An arginine projects from a helix of the target, a bacterial YCII-related domain-containing protein, offering both a positive charge and a long hydrocarbon stem. The site around it includes leucines, aromatic rings, strand residues and a loop.

Target sequence: MLYVLHAYDFTDEQALDRRLAARPHHFEGARQLKANGHFVMGGALLSPEGTMIGSMMVVDFEHEQALRQWLDAEPYVTGQVWEKIDIKPFRQADI

Starting minibinder, 74 residues: SLDPKIQKKVENLAEEIKNGLPEIERLKKIHYIVADARRLGQLDELVAFVYKVFKEAGIPEDIADEAHDMAWGF

Modelled complex:
């Protein structure tokens, strides 16, 4: 099952510091997801000023429980980078 | 071409790095420089200019890679 994740960063003065500190671990986690067939696409959500304010990911997991186990260990979750996470089942258009 | 104010920020950053700028402060400066170039539609010009300036300053290529990763990573 595909899932689309929209995650929005905390907005306190130290939020960017936490994102930058966690970011190498986040990349390593994304590489492992891709190697295991779970990563479809992703990237940073941007402010109008071009700064990073969140993330979008499309991931492939068998069911929501497997997604939840991965998410609980996500470096942007454990590092308090993402304040709010919206998750929806997702169907990619065939075009 | 890359905006002259952004060029100056990259040149100043290179000098600060040579003078021992801590890693987290380097990454924050790169983040905001990349944001400026992104807003102006100049990311390709920025990344090329960073590699040029940092190479001329003797800064290791893996530090210049931080600008590329900030521009195109997540």
């Amino acid at each position: 099952m595909l899932y689309v994740l929209h995650a929005y960063d905390f907005t306190d003065e130290q939020a960017l510091d936490r994102r930058l500190a966690a970011r190498p671990h986040h990349f390593e986690g994304a590489r492992q997801l891709k190697a295991n067939g779970h990563f479809v696409m992703g990237g940073a959500l941007l402010s109008p000023e071009g700064t990073m304010i969140g993330s979008m990911m499309v991931v492939d997991f068998e069911h929501e429980q497997a997604l939840r186990q991965w998410l609980d260990a996500e470096p942007y979750v454990t590092g308090q980078v993402w304040e709010k996470i919206d998750i929806k089942p997702f169907r990619q258009a065939d075009i | 071409s890359l905006d002259p104010k952004i060029q100056k920020k990259v040149e100043n950053l290179a000098e600060e790095i040579k003078n021992g700028l801590p890693e987290i402060e380097r990454l924050k400066k790169i983040h905001y420089i990349v944001a400026d170039a992104r807003r102006l539609g100049q990311l390709d010009e920025l990344v090329a200019f960073v590699y040029k300036v940092f190479k001329e300053a003797g800064i290791p290529e893996d530090i210049a890679d931080e600008a590329h990763d900030m521009a195109w990573g997540f």

The binder's helix 2 lies against target L16, D17, L20 and the E49 to M52 loop, while its helix 4 and tail reach that arginine, R23. All structures here are computed, and every gain or loss in binding is a prediction that no measurement has confirmed. Substitutions always refer to the binder, and the baseline is the best design so far.

## Variant 1

Q: What does K28R+H31Y do in helix 2?

A: It gives a better predicted binder, which becomes the baseline. R28 keeps the salt bridge to target D17 but leaves target L20, which binder I24 now touches. Y31, like the histidine, contacts target L16, T51 and M52 and hydrogen bonds to the M52 backbone. Neither substitution can be credited alone.

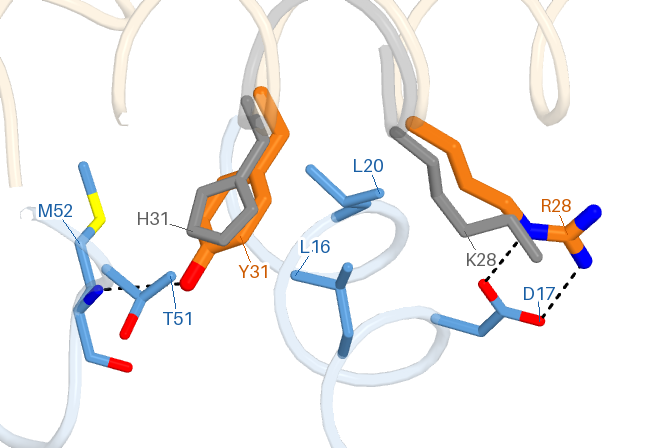
K28R+H31Y with target L16, D17, L20, T51 and M52, showing old side chains in gray, new ones in orange and target residues in blue. Only one of the repeated predictions is pictured each time, with dashes for its possible hydrogen bonds; the text follows the consensus of the predictions, so the two can differ.

## Variant 2

Q: How does F74Y fare at the binder's C-terminus?

A: The variant is a poorer predicted binder. Phenylalanine rests against target H26, F39, G43, A44 and M57; tyrosine keeps only F39 of these and shifts toward F27 and G42. This largely nonpolar pocket may accommodate a hydroxyl badly.

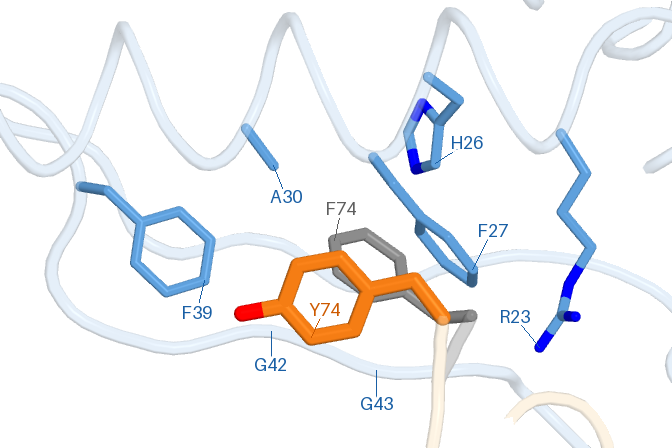
F74Y among target R23, H26, F27, F39, G42 and G43.

## Variant 3

Q: What follows from A35M in helix 2?

A: A far poorer predicted binder results. Alanine sits against target G50 and T51, whereas methionine touches only T51. Binder Y31 and R38 also lose some packing on this loop, suggesting that the long side chain crowds it.

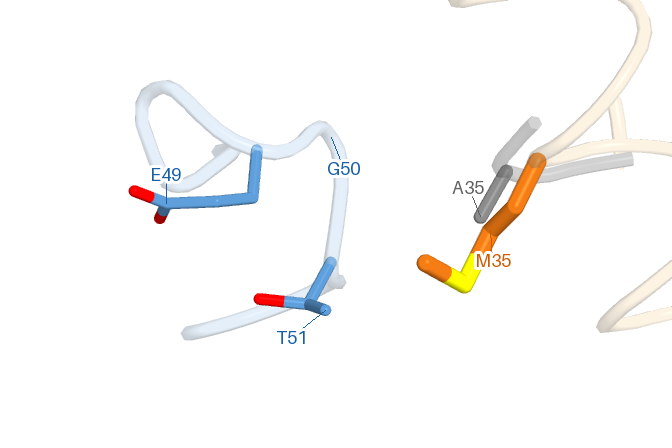
A35M beside target E49, G50 and T51.

## Variant 4

Q: What is the effect of R28G in helix 2?

A: This is a much poorer predicted binder. The salt bridge to target D17 disappears, and binder I24 loses target D17 and L20. Losing the charge pair is a likely cause, though glycine may also destabilize the helix.

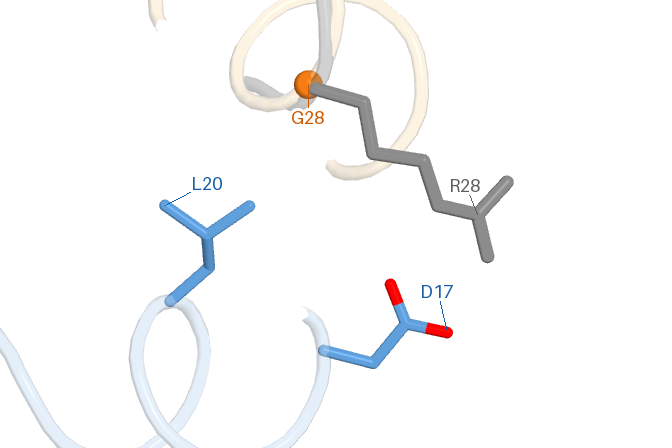
R28G opposite target D17 and L20.

## Variant 5

Q: How does M70I in helix 4 compare with the baseline?

A: It is a better predicted binder and is carried forward. Packing at this position moves from target L20 to R23. Binder D69 trades a backbone hydrogen bond to R23 for a salt bridge, and the backbone of binder F74 gains a bond to target H26. The branched side chain may help seat its neighbours.

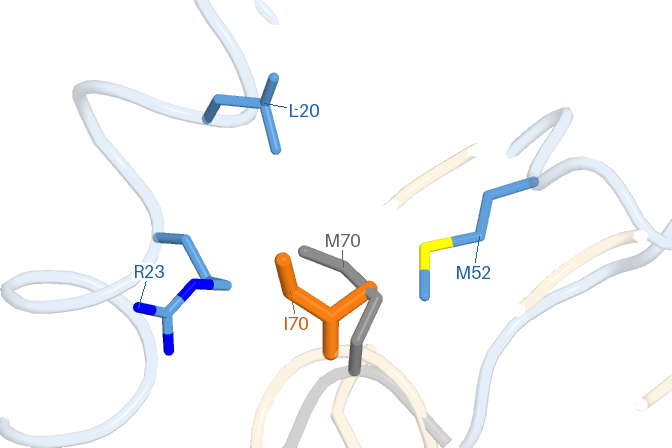
M70I near target L20, R23 and M52.

## Variant 6

Q: What happens with R28Q+R38M, both in helix 2?

A: The pair makes a far poorer predicted binder. In the baseline, R28 pairs with target D17, while R38 lies on target L46 and G50 and bonds to the G50 backbone. The variant cannot be placed reliably on the target, so its contacts, and each substitution's share of the loss, are unknown.

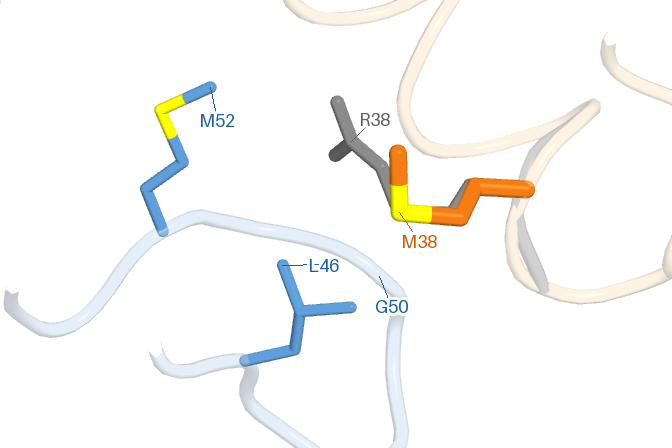
R38M, with the variant superimposed on the earlier design's pose, near target L46, G50 and M52.

## Variant 7

Q: What does F74M do at the end of the tail?

A: Methionine yields a poorer predicted binder. It reaches most of the same pocket, losing target A44 and adding F27, but binder D69 loses its salt bridge to target R23. A flexible chain probably fills this space less well than a flat ring.

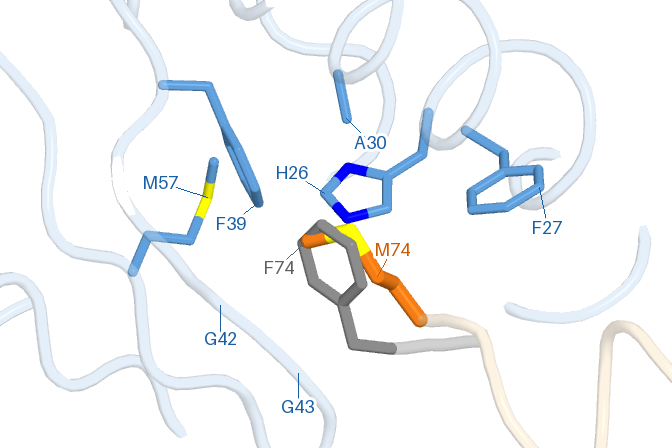
F74M among target H26, F27, A30, F39 and M57.

## Variant 8

Q: And F74R at the same position?

A: That variant is a much poorer predicted binder. Arginine touches target F27, G42 and G43 but gives up H26, A30, F39, A44 and M57. Target R23 also loses its salt bridge with binder D69 and its packing with binder I70. A positive charge seems ill suited to this pocket.

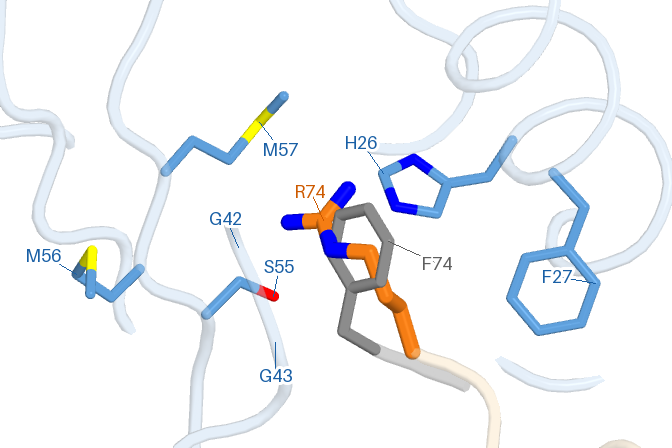
F74R with target H26, F27, G42, G43 and M57.

## Variant 9

Q: How does A35M fare now that the baseline carries I70?

A: Again it is a far poorer predicted binder. Methionine loses target G50, binder Y31 and Y32 leave target T51, and binder R38 loses its bond to the G50 backbone. A new bond from binder R39 to the target E49 backbone apparently cannot offset the crowding.

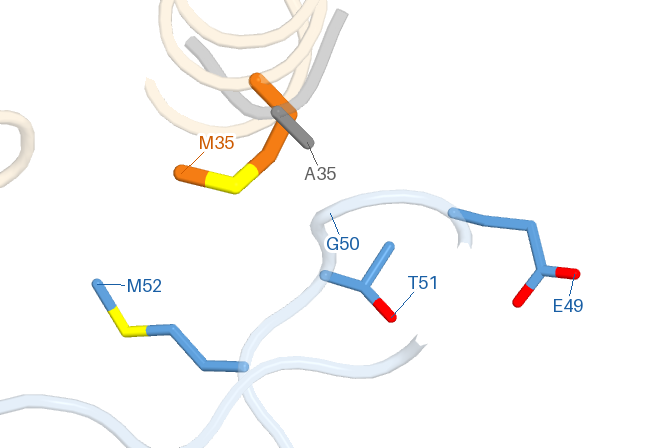
A35M alongside target E49, G50, T51 and M52.

## Variant 10

Q: What about A35E instead?

A: Glutamate makes a poorer predicted binder. Where alanine sits snugly on the target loop, it only grazes T51 and M52, and binder Y31 loses its hold on both. Binder R39 gains hydrogen bonds to target E49 and T51, which may soften the loss.

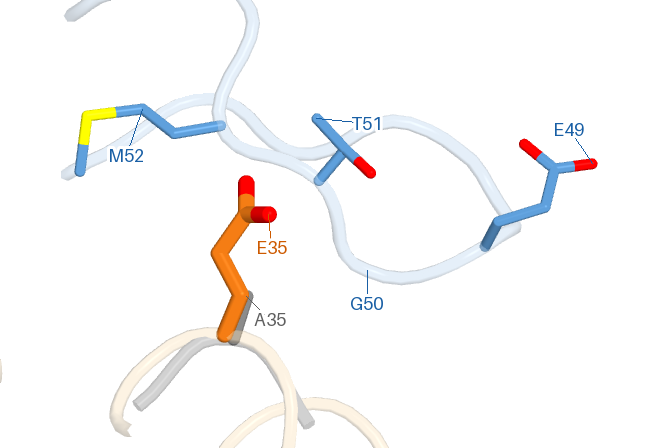
A35E facing target E49, G50, T51 and M52.

## Variant 11

Q: What comes of G73D in the tail?

A: The result is a better predicted binder and the new baseline. Glycine hardly reaches the target, but aspartate forms a salt bridge with target R19, hydrogen bonds to Y76 and lies against R23, F27 and M52. Some packing shifts elsewhere, including binder I70 moving to target L20. The gain plausibly comes from placing a carboxylate in unused space near two arginines.

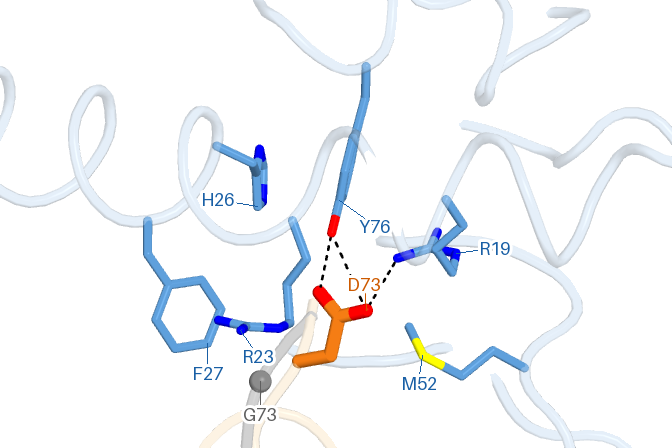
G73D among target R19, R23, F27, M52 and Y76.

## Variant 12

Q: How does Y32E in helix 2 turn out?

A: It produces a far poorer predicted binder. Tyrosine covers target L16 and T51, while glutamate makes no consistent contact, and binder A35 loses target G50. A charged side chain is probably a poor replacement for a broad ring against leucine.

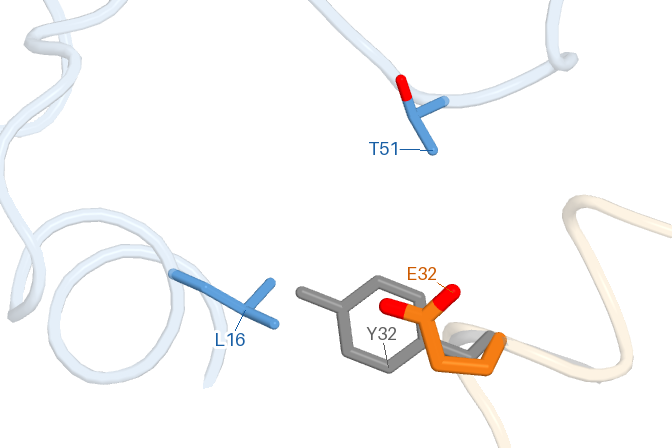
Y32E beside target L16 and T51.

## Variant 13

Q: What does F74Y do with D73 next to it?

A: Here tyrosine gives a much poorer predicted binder. It keeps most of the pocket but loses target G42, and a backbone bond switches from target S55 to R19. Binder D69 also loses packing on target R23. These modest changes hardly explain so large a drop; burying the hydroxyl may be the cost.

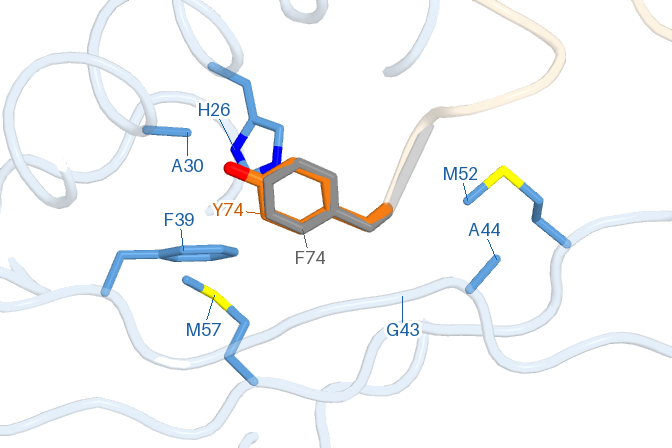
F74Y with target H26, A30, F39, G43 and M57.

## Variant 14

Q: What is the outcome of R38T+F74M, in helix 2 and the tail?

A: Together they make a poorer predicted binder. The shorter T38 only brushes target L46 and G50 and loses the bond to the G50 backbone. M74 loses target F27 and A30. Since F74M alone is unfavorable on an earlier baseline, the part played by R38T is uncertain.

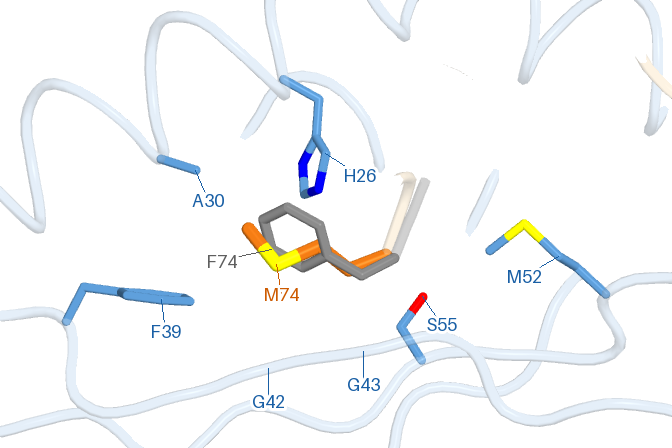
F74M near target H26, A30, F39, G42, G43 and S55.

## Variant 15

Q: What happens with Y31F in helix 2?

A: The design is a poorer predicted binder. The ring still lies on target L16 and T51, but the hydrogen bond to the target M52 backbone is gone, as is binder F74's bond to target S55. Only a hydroxyl is removed, which suggests that its bond to M52 matters.

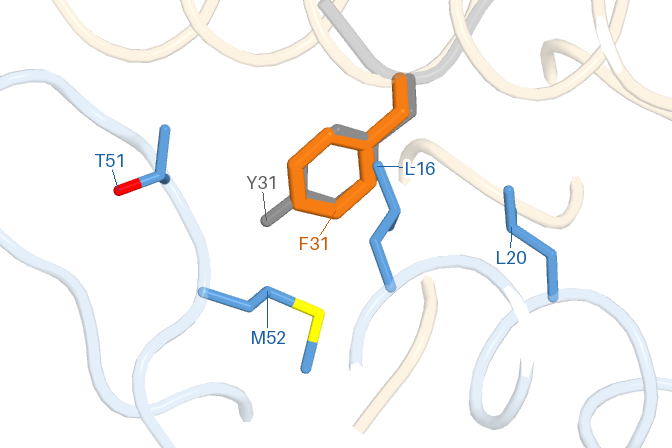
Y31F beside target L16, L20, T51 and M52.

## Variant 16

Q: How does A35V compare with the baseline?

A: It is about as good a predicted binder, and the baseline keeps alanine. Valine retains both target G50 and T51, unlike methionine or glutamate. Binder Y31 and Y32 lose T51 here too, so that loss alone is unlikely to explain the A35M results.

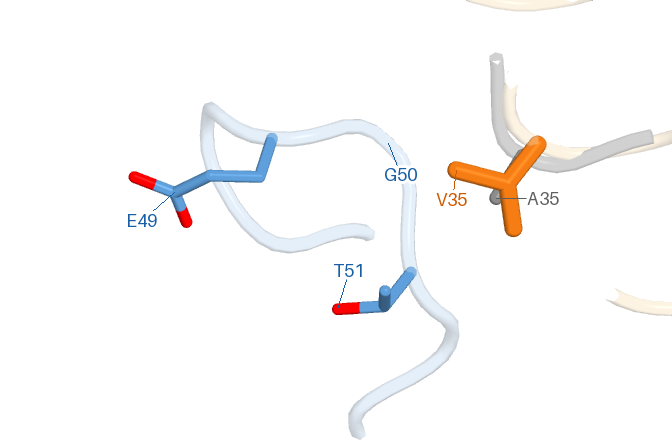
A35V against target E49, G50 and T51.

## Variant 17

Q: What does L27I+F74L do, in helix 2 and the tail?

A: This combination is a far poorer predicted binder. I27 still touches target L20, but L74 loses target A30 and G42 and the backbone bond to S55. Binder D69 lets go of target R23, and binder I24 of target D17. Most changes lie around the tail, although neither substitution is tested alone.

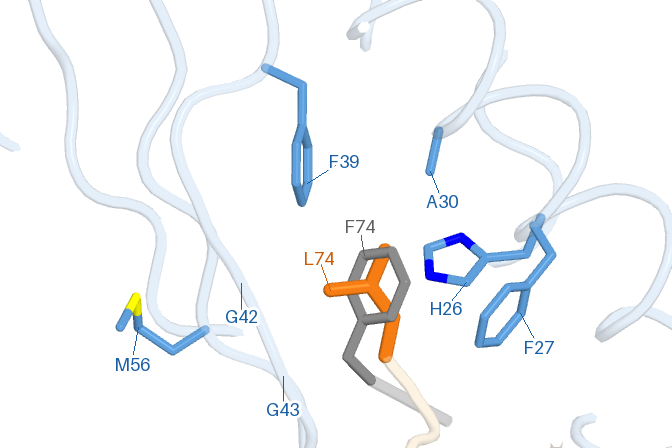
F74L among target H26, F27, A30, F39, G42 and G43.

## Variant 18

Q: And L27S+F74W at the same positions?

A: A much poorer predicted binder emerges. S27 keeps contact with target L20, while W74 loses target F27 and G42 and the backbone bond to H26. Serine offers less nonpolar surface and tryptophan may be too bulky, but their effects cannot be separated.

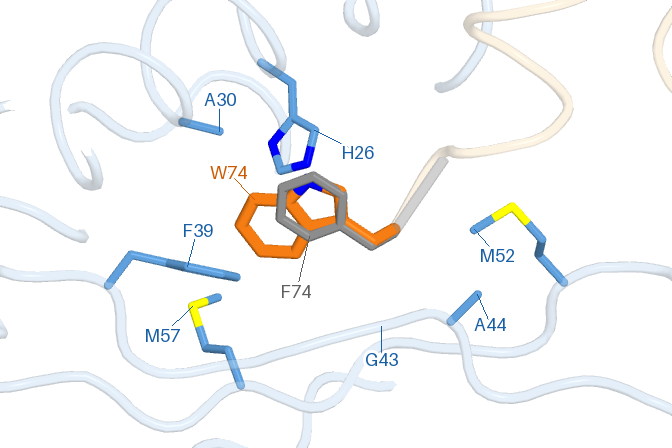
F74W with target H26, A30, F39, G43 and M57.

## Variant 19

Q: What follows from D69G+I70M in helix 4?

A: The variant is a poorer predicted binder. G69 offers only a backbone bond to target R23, in place of a salt bridge and packing, and M70 merely skims target L20 and R23. Binder D73 switches from target R19 to R23 and loses target Y76. Either substitution could be unsettling this network of charges.

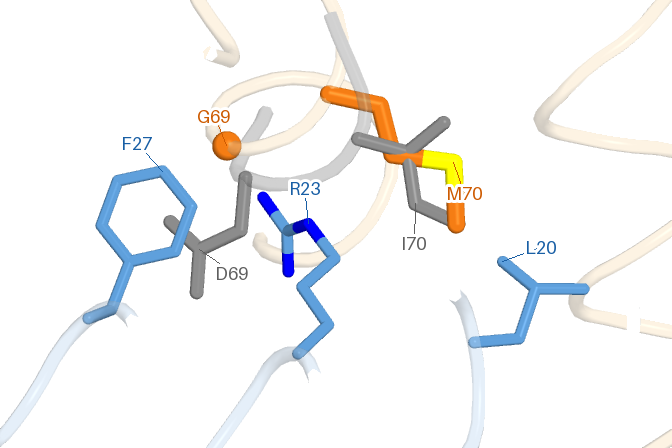
D69G+I70M opposite target L20, R23 and F27.

## The resulting design

The best design carries K28R+H31Y+M70I+G73D. It is a far better predicted binder than the start, with a confidently modelled interface.

Final sequence: SLDPKIQKKVENLAEEIKNGLPEIERLRKIYYIVADARRLGQLDELVAFVYKVFKEAGIPEDIADEAHDIAWDF

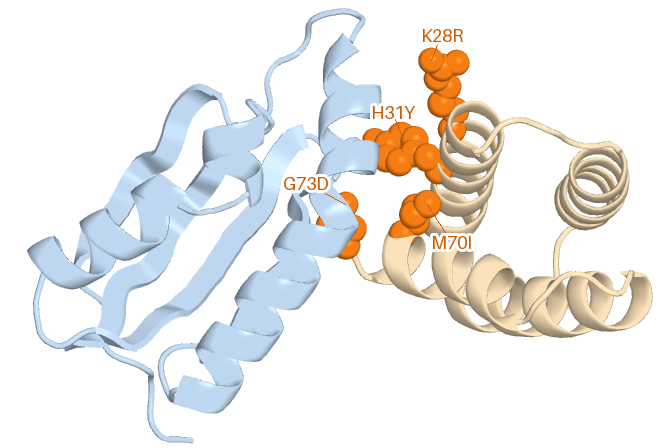
The whole final complex, with the target pale blue, the binder pale orange and side chains that differ from the start as orange spheres.

## What this target wants

Along binder helix 2, the predictions favor arginine at 28 to pair with target D17, and tyrosines at 31 and 32 to cover target L16 and T51, with the Y31 hydroxyl bonding to the target M52 backbone. Position 35 does best with compact alanine or valine against target G50 and T51. Binder L27 on target L20 and binder R38 on target L46 and G50 are reasonable to keep, though neither is varied alone.

In helix 4 and the tail, they favor isoleucine at 70 and aspartates at 69 and 73 facing target R23 and R19, with the clearer evidence for D73. Phenylalanine at 74 suits the pocket formed by target H26, F27, A30, F39, G42, G43 and M57; every variant replacing it is a poorer predicted binder.

The predictions argue against glycine at 28, removing the hydroxyl at 31, glutamate at 32, long side chains at 35, and a hydroxyl, positive charge or flexible chain at 74.